# Antibody Fv variants against a Corynebacterium ATPase

The target is an ATPase from Corynebacterium: MESPPTEPLNPVTVERRILELSNLIAQGVKQVTDHLRSYRQADAEYDRAKARAQLAAEGKTVADREAAVELATVAERDARDVAEVAYSHVNRRVKAFEKELDAIRSIGANVRQMYSVAGRGEGA

The starting Fv, with heavy (HC) and light (LC) chains each numbered sequentially: VH: QVQLVQSGAEVKKPGASVKVSCKASGYDFDDLSVHWVRQAPGQGLEWMGYIDTVDDYTKYNEKFKGKATMTSDTSASTAYMELSSLRSDDTAVYYCARKVRPRLRYFDYWGQGTTVTVSS VL: DIVMTQSPSTLSASVGDRVTITCKASQSINKELAWYQQKPGKAPKLLISDANKLQSGVPSRFSGSGSGTEFTLTISSLQPDDFATYFCQQGLSSSLTFGQGTKLEIK

Predicted starting complex, target first:
């Protein structure tokens, strides 16, 4: 089974990946905020659509009028739910980068210890 | 580990104000909204509103508009709720809570609650 | 607002019993319902999200079912630690509402 070429894990490549992840996390936080604002806009539009549908709703019972409102506002609810999923996706991606950063820091400590032992005999 | 720690119990006279704090730890505070929920003695839970800590956007339950003011201090990882013009029926336990992913409307972490007692 | 109505208001049961608590919504909320447990003097604890998704660390004797307007929380074999008040909460509208609560007491 052939693996793609990869750069070996050494103190330089570990530090490079740490910087890359830090930048990706910072970028991702901005994206999370933008998606949160988009979700709020879609949620507000759903609220307005419900209000308009309630004013226009016809039916003999409260239950019938509520059902009419629900049917009339499906598109706005779906748009809000799509925006919520988009926000959740970006947030999960930032959390994945944070977990990878933690893992790389642990690997980096191991790698530095391995290089230290190879070149040093000094102990306590 | 996610933790929300609220300020201590308060006893106030009618007409006074109170400010309840909610300090977050174990997660990035500007990442998620903080919600406030009240529980009057022997009663159920009542959602009051939320603040998005990233930009201080607020949404209030209409019942509490003008009564509650929600703010945050990102540098202290702390959300606040101020209740004004207190009356005896404002006596309750006030909780802060954080939403769980992927849904923005369920709460997986709650503060311990702050009892506010309004008595003459 | 979406009104959430729980039944019964109070339920007396013995250890080992199977108990069921019902929550009805005033309109369809699909599966956007959560269940919370609250013990005296404590904050609520999330048990179930999205009608039937058991939260981590919650005993498997707890289960949820339903969709649309009618939902149930079931405890298959009641334990002493389960005596508490239970709340449902709709998550469809961002104007969140809770059921009035069901107090589960030892018979």
């Amino acid at each position: 089974m052939e693996s793609p070429p990869t750069e070996p894990l050494n103190p330089v490549t570990v530090e490079r990946r740490i910087l890359e992840l830090s930048n990706l996390i910072a970028q991702g936080v901005k994206q999370v905020t933008d998606h949160l604002r988009s979700y709020r806009q879609a949620d507000a539009e759903y609220d307005r659509a419900k209000a308009r549908a309630q004013l226009a709703a016809e039916g003999k019972t409260v239950a019938d009028r509520e059902a009419a409102v629900e049917l009339a506002t499906v598109a706005e609810r779906d748009a809000r739910d799509v925006a919520e999923v988009a926000y959740s996706h970006v947030n999960r991606r930032v959390k994945a980068f944070e977990k990878e950063l933690d893992a790389i820091r642990s690997i980096g400590a191991n790698v530095r210890q391995m290089y230290s032992v190879a070149g040093r005999g000094e102990g306590a | 580990q996610v933790q929300l720690v609220q300020s201590g119990a308060e006893v106030k006279k009618p007409g006074a104000s109170v400010k309840v704090s909610c300090k977050a730890s174990g997660y990035d505070f500007d990442d998620l909204s903080v919600h406030w929920v009240r529980q009057a003695p022997g009663q159920g839970l009542e959602w009051m509103g939320y603040i998005d800590t990233v930009d201080d956007y607020t949404k209030y339950n209409e019942k509490f508009k003008g009564k509650a003011t929600m703010t945050s201090d990102t540098s202290a990882s702390t959300a606040y709720m101020e209740l004004s013009s207190l009356r005896s029926d404002d006596t309750a336990v006030y909780y802060c809570a954080r939403k769980v992913r992927p849904r923005l409307r369920y709460f997986d972490y709650w503060g311990q609650g702050t009892t506010v007692t309004v008595s003459s | 607002d979406i009104v959430m109505t729980q039944s019964p208001s109070t339920l007396s049961a013995s250890v080992g019993d199977r108990v069921t608590i019902t929550c009805k919504a005033s309109q369809s909320i699909n599966k956007e319902l959560a269940w919370y447990q609250q013990k005296p003097g404590k904050a609520p604890k999330l048990l179930i999200s999205d009608a039937n998704k058991l939260q981590s660390g919650v005993p498997s004797r707890f289960s949820g079912s339903g969709s649309g307007t009618e939902f149930t929380l079931t405890i298959s074999s009641l334990q002493p630690d389960d005596f508490a008040t239970y709340f449902c909460q709709q998550g469809l509208s961002s104007s969140l509402t809770f059921g009035q609560g069901t107090k589960l007491e030892i018979k």

All structures and binding changes here are computed predictions, unconfirmed by measurement.

## Mutant 1

LC serine 93, which hydrogen-bonds to target Lys50, changes to asparagine. The predicted effect is improved binding, so this becomes the working design. Asn93 rests against target Asp47, and the pose shifts, adding HC contacts with target Leu36, Glu84 and Asn91 while LC Leu92 releases target Arg80. The gain may owe more to this repositioning than to the asparagine's own contact.

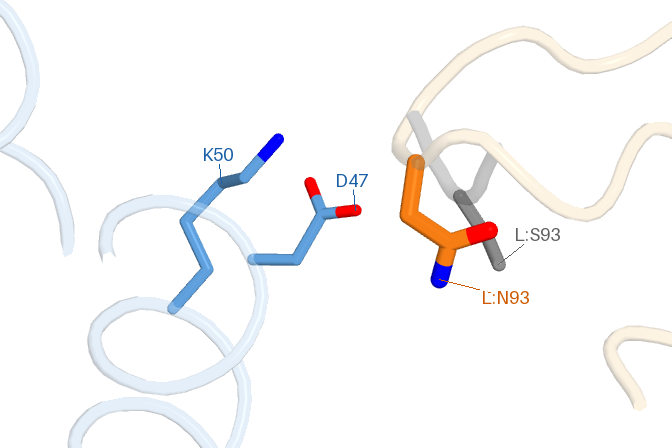
LC serine 93 (gray) to asparagine (orange), with target Asp47 and Lys50 (blue) and the old binder laid onto the new pose. Here and below, any dashes link polar atoms that lie close in one sampled model; the text goes by what most predictions agree on, which may be fewer bonds.

## Mutant 2

HC aspartates 31 and 55 both change to glutamine. Asp31 hydrogen-bonds to target Tyr87 and Asn91 and pairs with Lys95; Asp55 pairs with target Arg40. The combination is predicted to be highly unfavorable for binding and is dropped. No reliable pose emerges. Losing salt bridges in both loops is a plausible cause, though neither substitution is isolated.

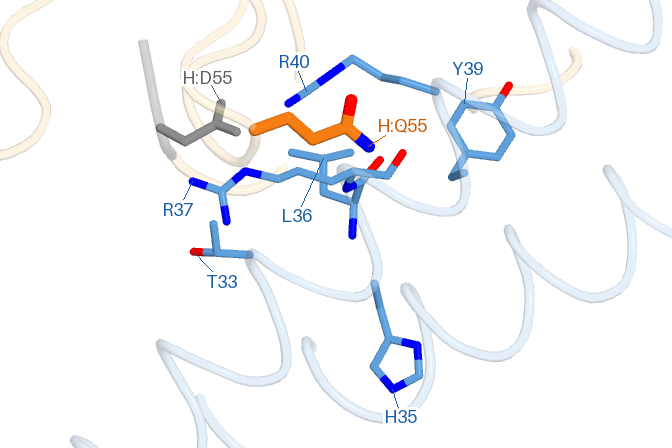
HC aspartate 55 to glutamine, overlaid on the earlier pose near target Thr33, Leu36, Arg37 and Arg40.

## Mutant 3

HC aspartate 31, the partner of target Lys95, changes to glycine, and HC tyrosine 57, which lies against target Arg40, to glutamine. With both in place, expected affinity is far lower, and the working design stands. The complex cannot be modeled with confidence. Lost charge, a looser backbone or the missing ring could each contribute.

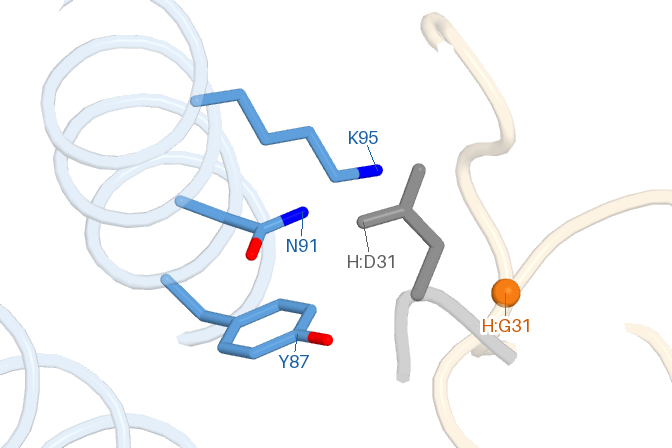
HC aspartate 31 to glycine, with target Tyr87, Asn91 and Lys95.

## Mutant 4

HC tyrosine 57 to threonine alone replaces the ring beside target Arg40. Computed affinity turns out far lower, and the mutant is set aside. Again there is no dependable pose. An aromatic face suits arginine's flat guanidinium group, and a short threonine probably cannot supply that support.

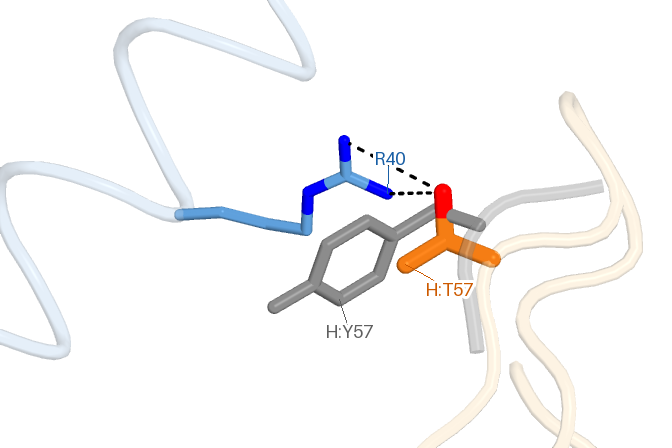
HC tyrosine 57 to threonine, with target Arg40.

## Mutant 5

HC valine 100 changes to lysine, and LC leucine 92 to phenylalanine. Val100 has no stable target contact, while Leu92 makes a backbone hydrogen bond with target Lys50. Modeling suggests the binder gains affinity, and both substitutions join the working design.

Phe92 keeps that bond and also leans on Lys50, which now pairs with LC Glu32. Target Glu66 trades LC hydrogen bonds for packing with LC Asn30. The ring may help by covering the lysine's aliphatic stem, but HC Lys100, despite making no lasting contact, could contribute indirectly.

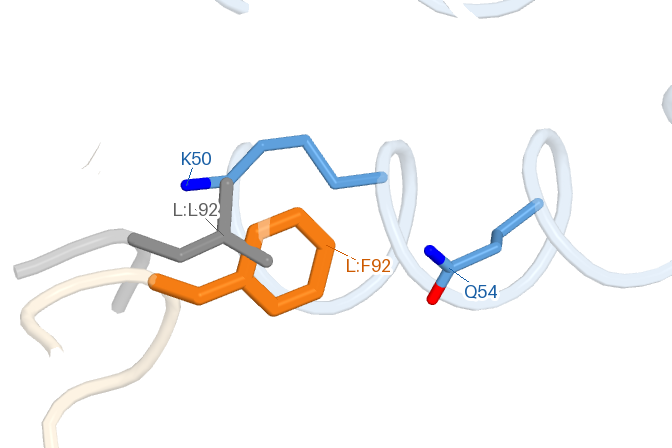
LC leucine 92 to phenylalanine, with target Lys50 and Gln54.

## Mutant 6

LC serine 94, which has a backbone hydrogen bond with target Asp47, changes to asparagine. This does essentially nothing to predicted binding and is not kept. Asn94 retains the bond and adds one to target Asp43, perhaps only repaying the cost of displacing water.

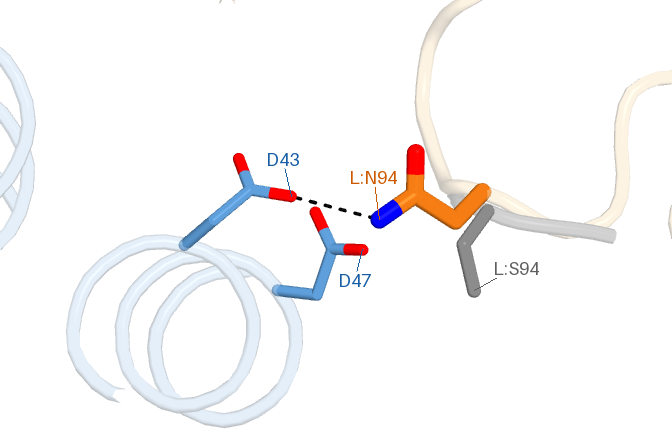
LC serine 94 to asparagine, with target Asp43 and Asp47.

## Mutant 7

HC leucine 32, which has no consistent target contact, changes to proline. The substitution is computed to favor binding and enters the working design. Pro32 nestles against target Leu36 and Tyr87. HC Asp30 switches its salt bridge from target Lys95 to Arg92 and takes over the Tyr87 backbone bond from HC Asp31, which also releases target Asn91. Proline likely stiffens the loop while covering a hydrophobic patch.

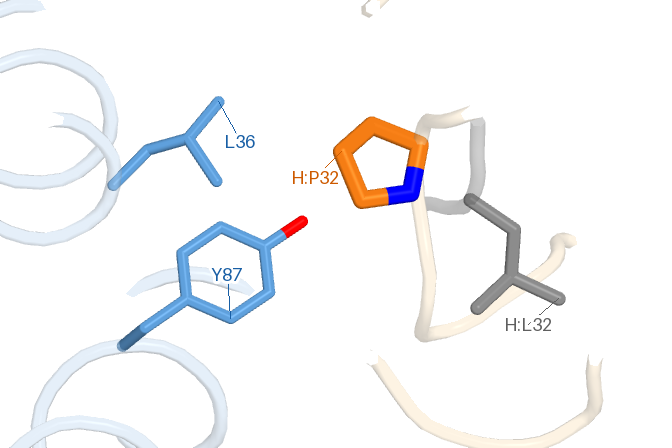
HC leucine 32 to proline, with target Leu36 and Tyr87.

## Mutant 8

LC serine 94, now just grazing target Asp47, changes to aspartate. With it in the sequence, expected affinity is unchanged, and serine stays. Asp94 brings a like charge near Asp47, and LC Gly68 loses its bond to target Glu66. Solvent may screen the repulsion.

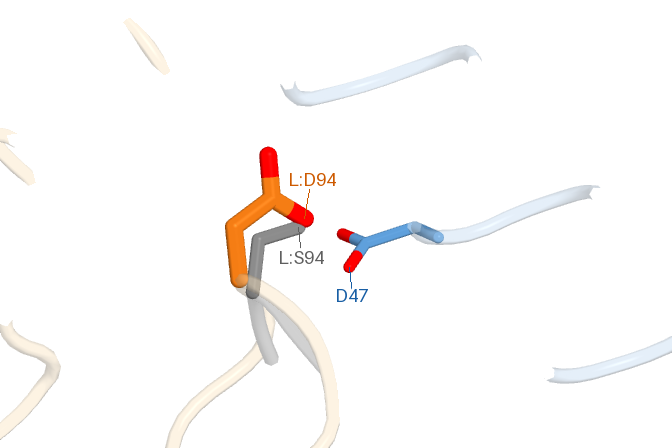
LC serine 94 to aspartate, with target Asp47.

## Mutant 9

LC alanine 51 changes to lysine, and LC asparagine 93 back to serine. The alanine has no regular target partner, and Asn93 now only brushes target Asp47. Predicted affinity turns out about the same, so neither is adopted. Lys51 finds no partner, and Ser93 stays marginal. A new hydrogen bond from LC Ser94 to target Asp47 may offset one lost between LC Ser67 and target Glu66.

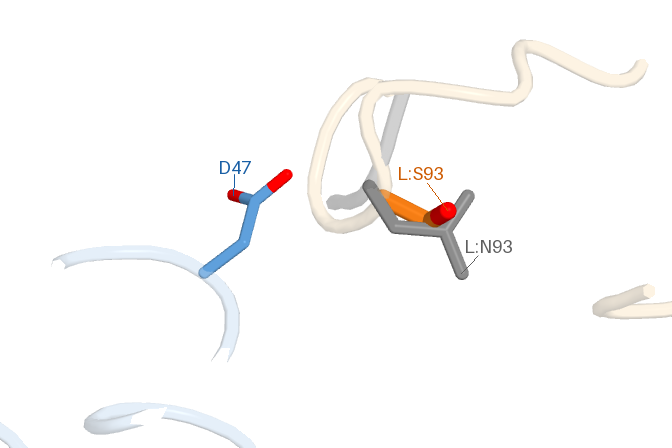
LC asparagine 93 to serine, with target Asp47.

## Mutant 10

HC aspartate 55 changes to alanine, and HC arginine 103 to isoleucine. Asp55 bridges target Arg37 and Arg40. Arg103 pairs with target Asp81 and Glu84, lies against Arg80, and makes backbone bonds with Tyr39 and Glu84. Modeling suggests a large loss of affinity, and the working design stands.

Ala55 only skims the target. Ile103 still meets target Arg80 and Glu84, but without the salt bridges or backbone bonds, and LC Glu32 parts from target Lys50. Nonpolar contact apparently cannot replace the charge pairing, though each substitution's share is unknown.

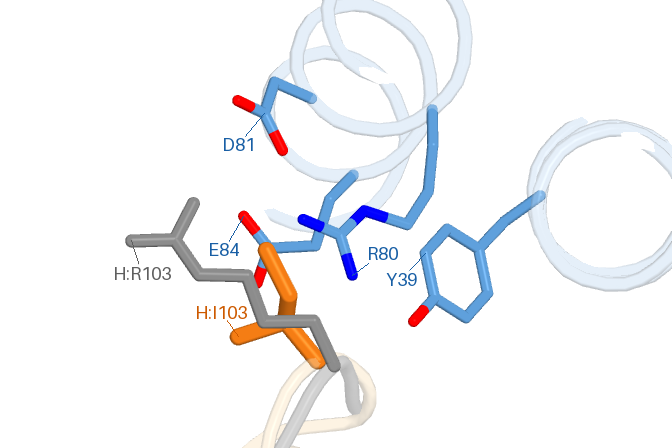
HC arginine 103 to isoleucine, with target Tyr39, Arg80, Asp81 and Glu84.

## Mutant 11

LC glutamate 32, salt-bridged to target Lys50, changes to tyrosine. The modeled effect on binding is negligible, and glutamate stays. Tyr32 hydrogen-bonds to target Tyr46 instead, so either the exchange is even or the bridge contributes little.

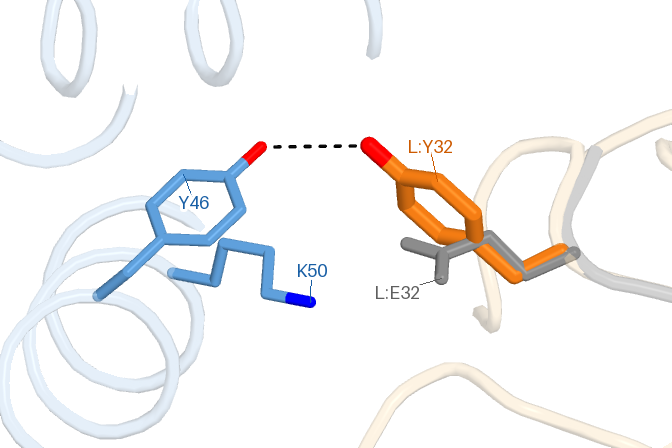
LC glutamate 32 to tyrosine, with target Tyr46 and Lys50.

## Mutant 12

LC asparagine 93, in slight contact with target Asp47, reverts to serine on its own. The reversion is predicted to be neutral for binding and is not adopted. Ser93 has no persistent contact, but LC Ser94 gains a hydrogen bond to Asp47. Asparagine's earlier advantage seems to depend on the surrounding sequence.

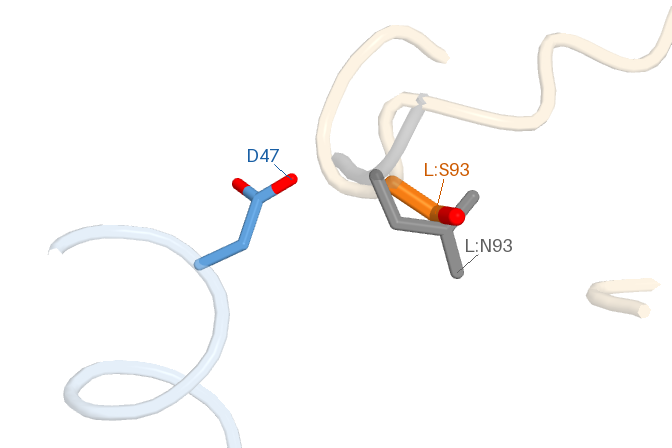
LC asparagine 93 to serine, beside target Asp47.

## Mutant 13

LC glutamate 32, the partner of target Lys50, changes to asparagine, and LC glycine 91, which has no regular partner, to alanine. With both present, computed affinity is unchanged, and neither is kept. Neither new residue steadily engages the target, suggesting that this salt bridge is dispensable.

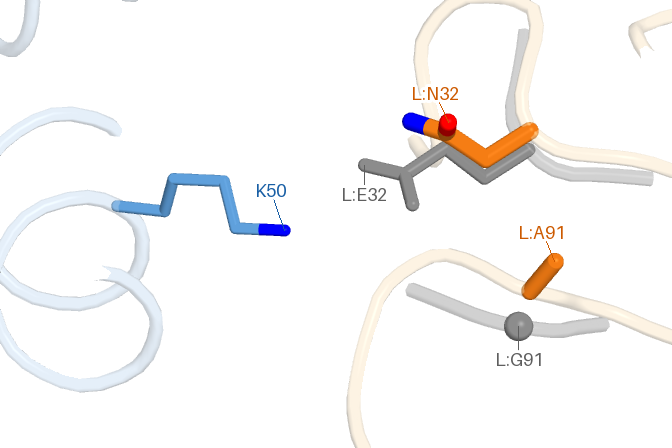
LC glutamate 32 to asparagine and glycine 91 to alanine, with target Lys50.

## Mutant 14

HC phenylalanine 29 changes to tryptophan, and LC asparagine 93 to arginine. Phe29 has a backbone hydrogen bond with target Lys95, and Asn93 grazes target Asp47. Modeled affinity comes out level, leaving the working design as it is. Trp29 adds a backbone bond with target Asn91, while Arg93 only brushes target Asp47 and Ala51. Neither larger side chain appears to add useful packing.

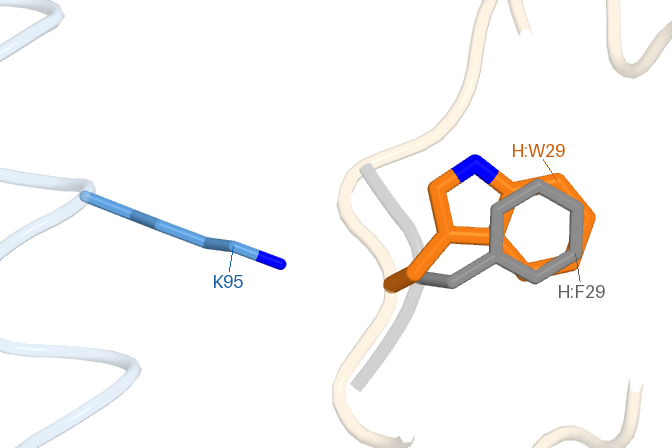
HC phenylalanine 29 to tryptophan, with target Lys95.

## Mutant 15

HC aspartate 108 changes to alanine, and LC serine 95 to leucine; neither original residue holds a target contact. Modeling suggests the binder retains its affinity, and the pair is not carried forward. The replacements also stay off the target, which probably explains the result.

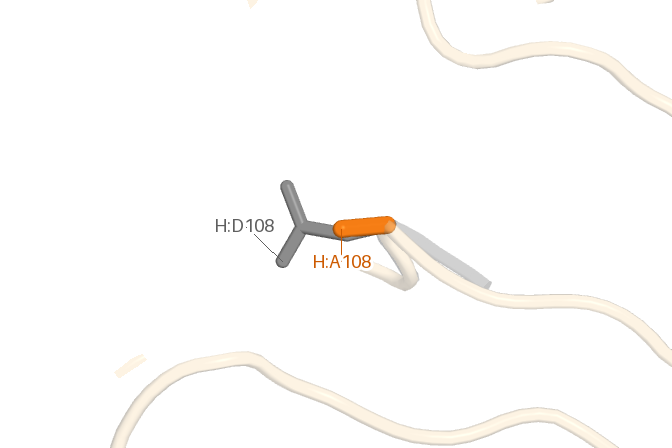
HC aspartate 108 to alanine, with no target residue close enough to draw.

## What the predictions favor

The best design is mutant 7, which carries HC Pro32 and Lys100 with LC Phe92 and Asn93. It has a confidently modeled interface and is predicted to bind far better than the start.

Its sequence: VH: QVQLVQSGAEVKKPGASVKVSCKASGYDFDDPSVHWVRQAPGQGLEWMGYIDTVDDYTKYNEKFKGKATMTSDTSASTAYMELSSLRSDDTAVYYCARKKRPRLRYFDYWGQGTTVTVSS VL: DIVMTQSPSTLSASVGDRVTITCKASQSINKELAWYQQKPGKAPKLLISDANKLQSGVPSRFSGSGSGTEFTLTISSLQPDDFATYFCQQGFNSSLTFGQGTKLEIK

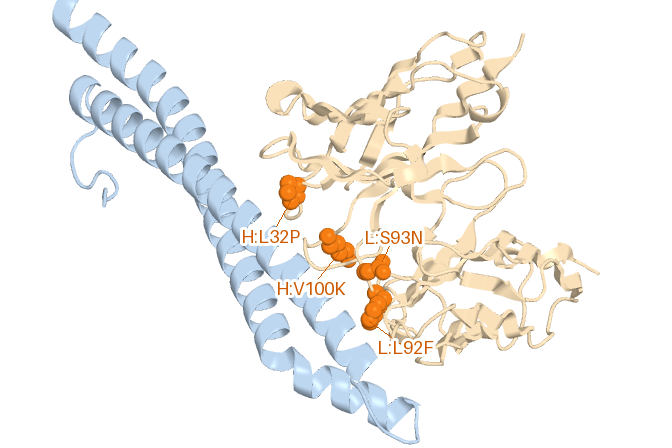
The final complex, with the target pale blue, the binder pale orange and side chains that differ from the start as orange spheres.

On this helical surface, the predictions favor a heavy chain that matches each charged patch. That means acids at HC 52 and 55 facing target Arg37 and Arg40, an acid at HC 30 facing Arg92, and arginines at HC 101, 103 and 105 facing the Asp81/Glu84 and Asp43/Asp47 patches. Support for these comes from modeled contacts and paired substitutions. Single substitutions give firmer support to tyrosine at HC 57, against target Arg40, and proline at HC 32, against Leu36 and Tyr87.

On the light chain, phenylalanine at 92 suits target Lys50 and Gln54, although its benefit is never separated from that of HC Lys100. LC 32, 93 and 94 tolerate varied side chains in the later designs, and new hydrogen bonds there bring no predicted gain. The changes to avoid are removing the HC Tyr57 ring and neutralizing HC Asp55 together with HC Asp31 or Arg103.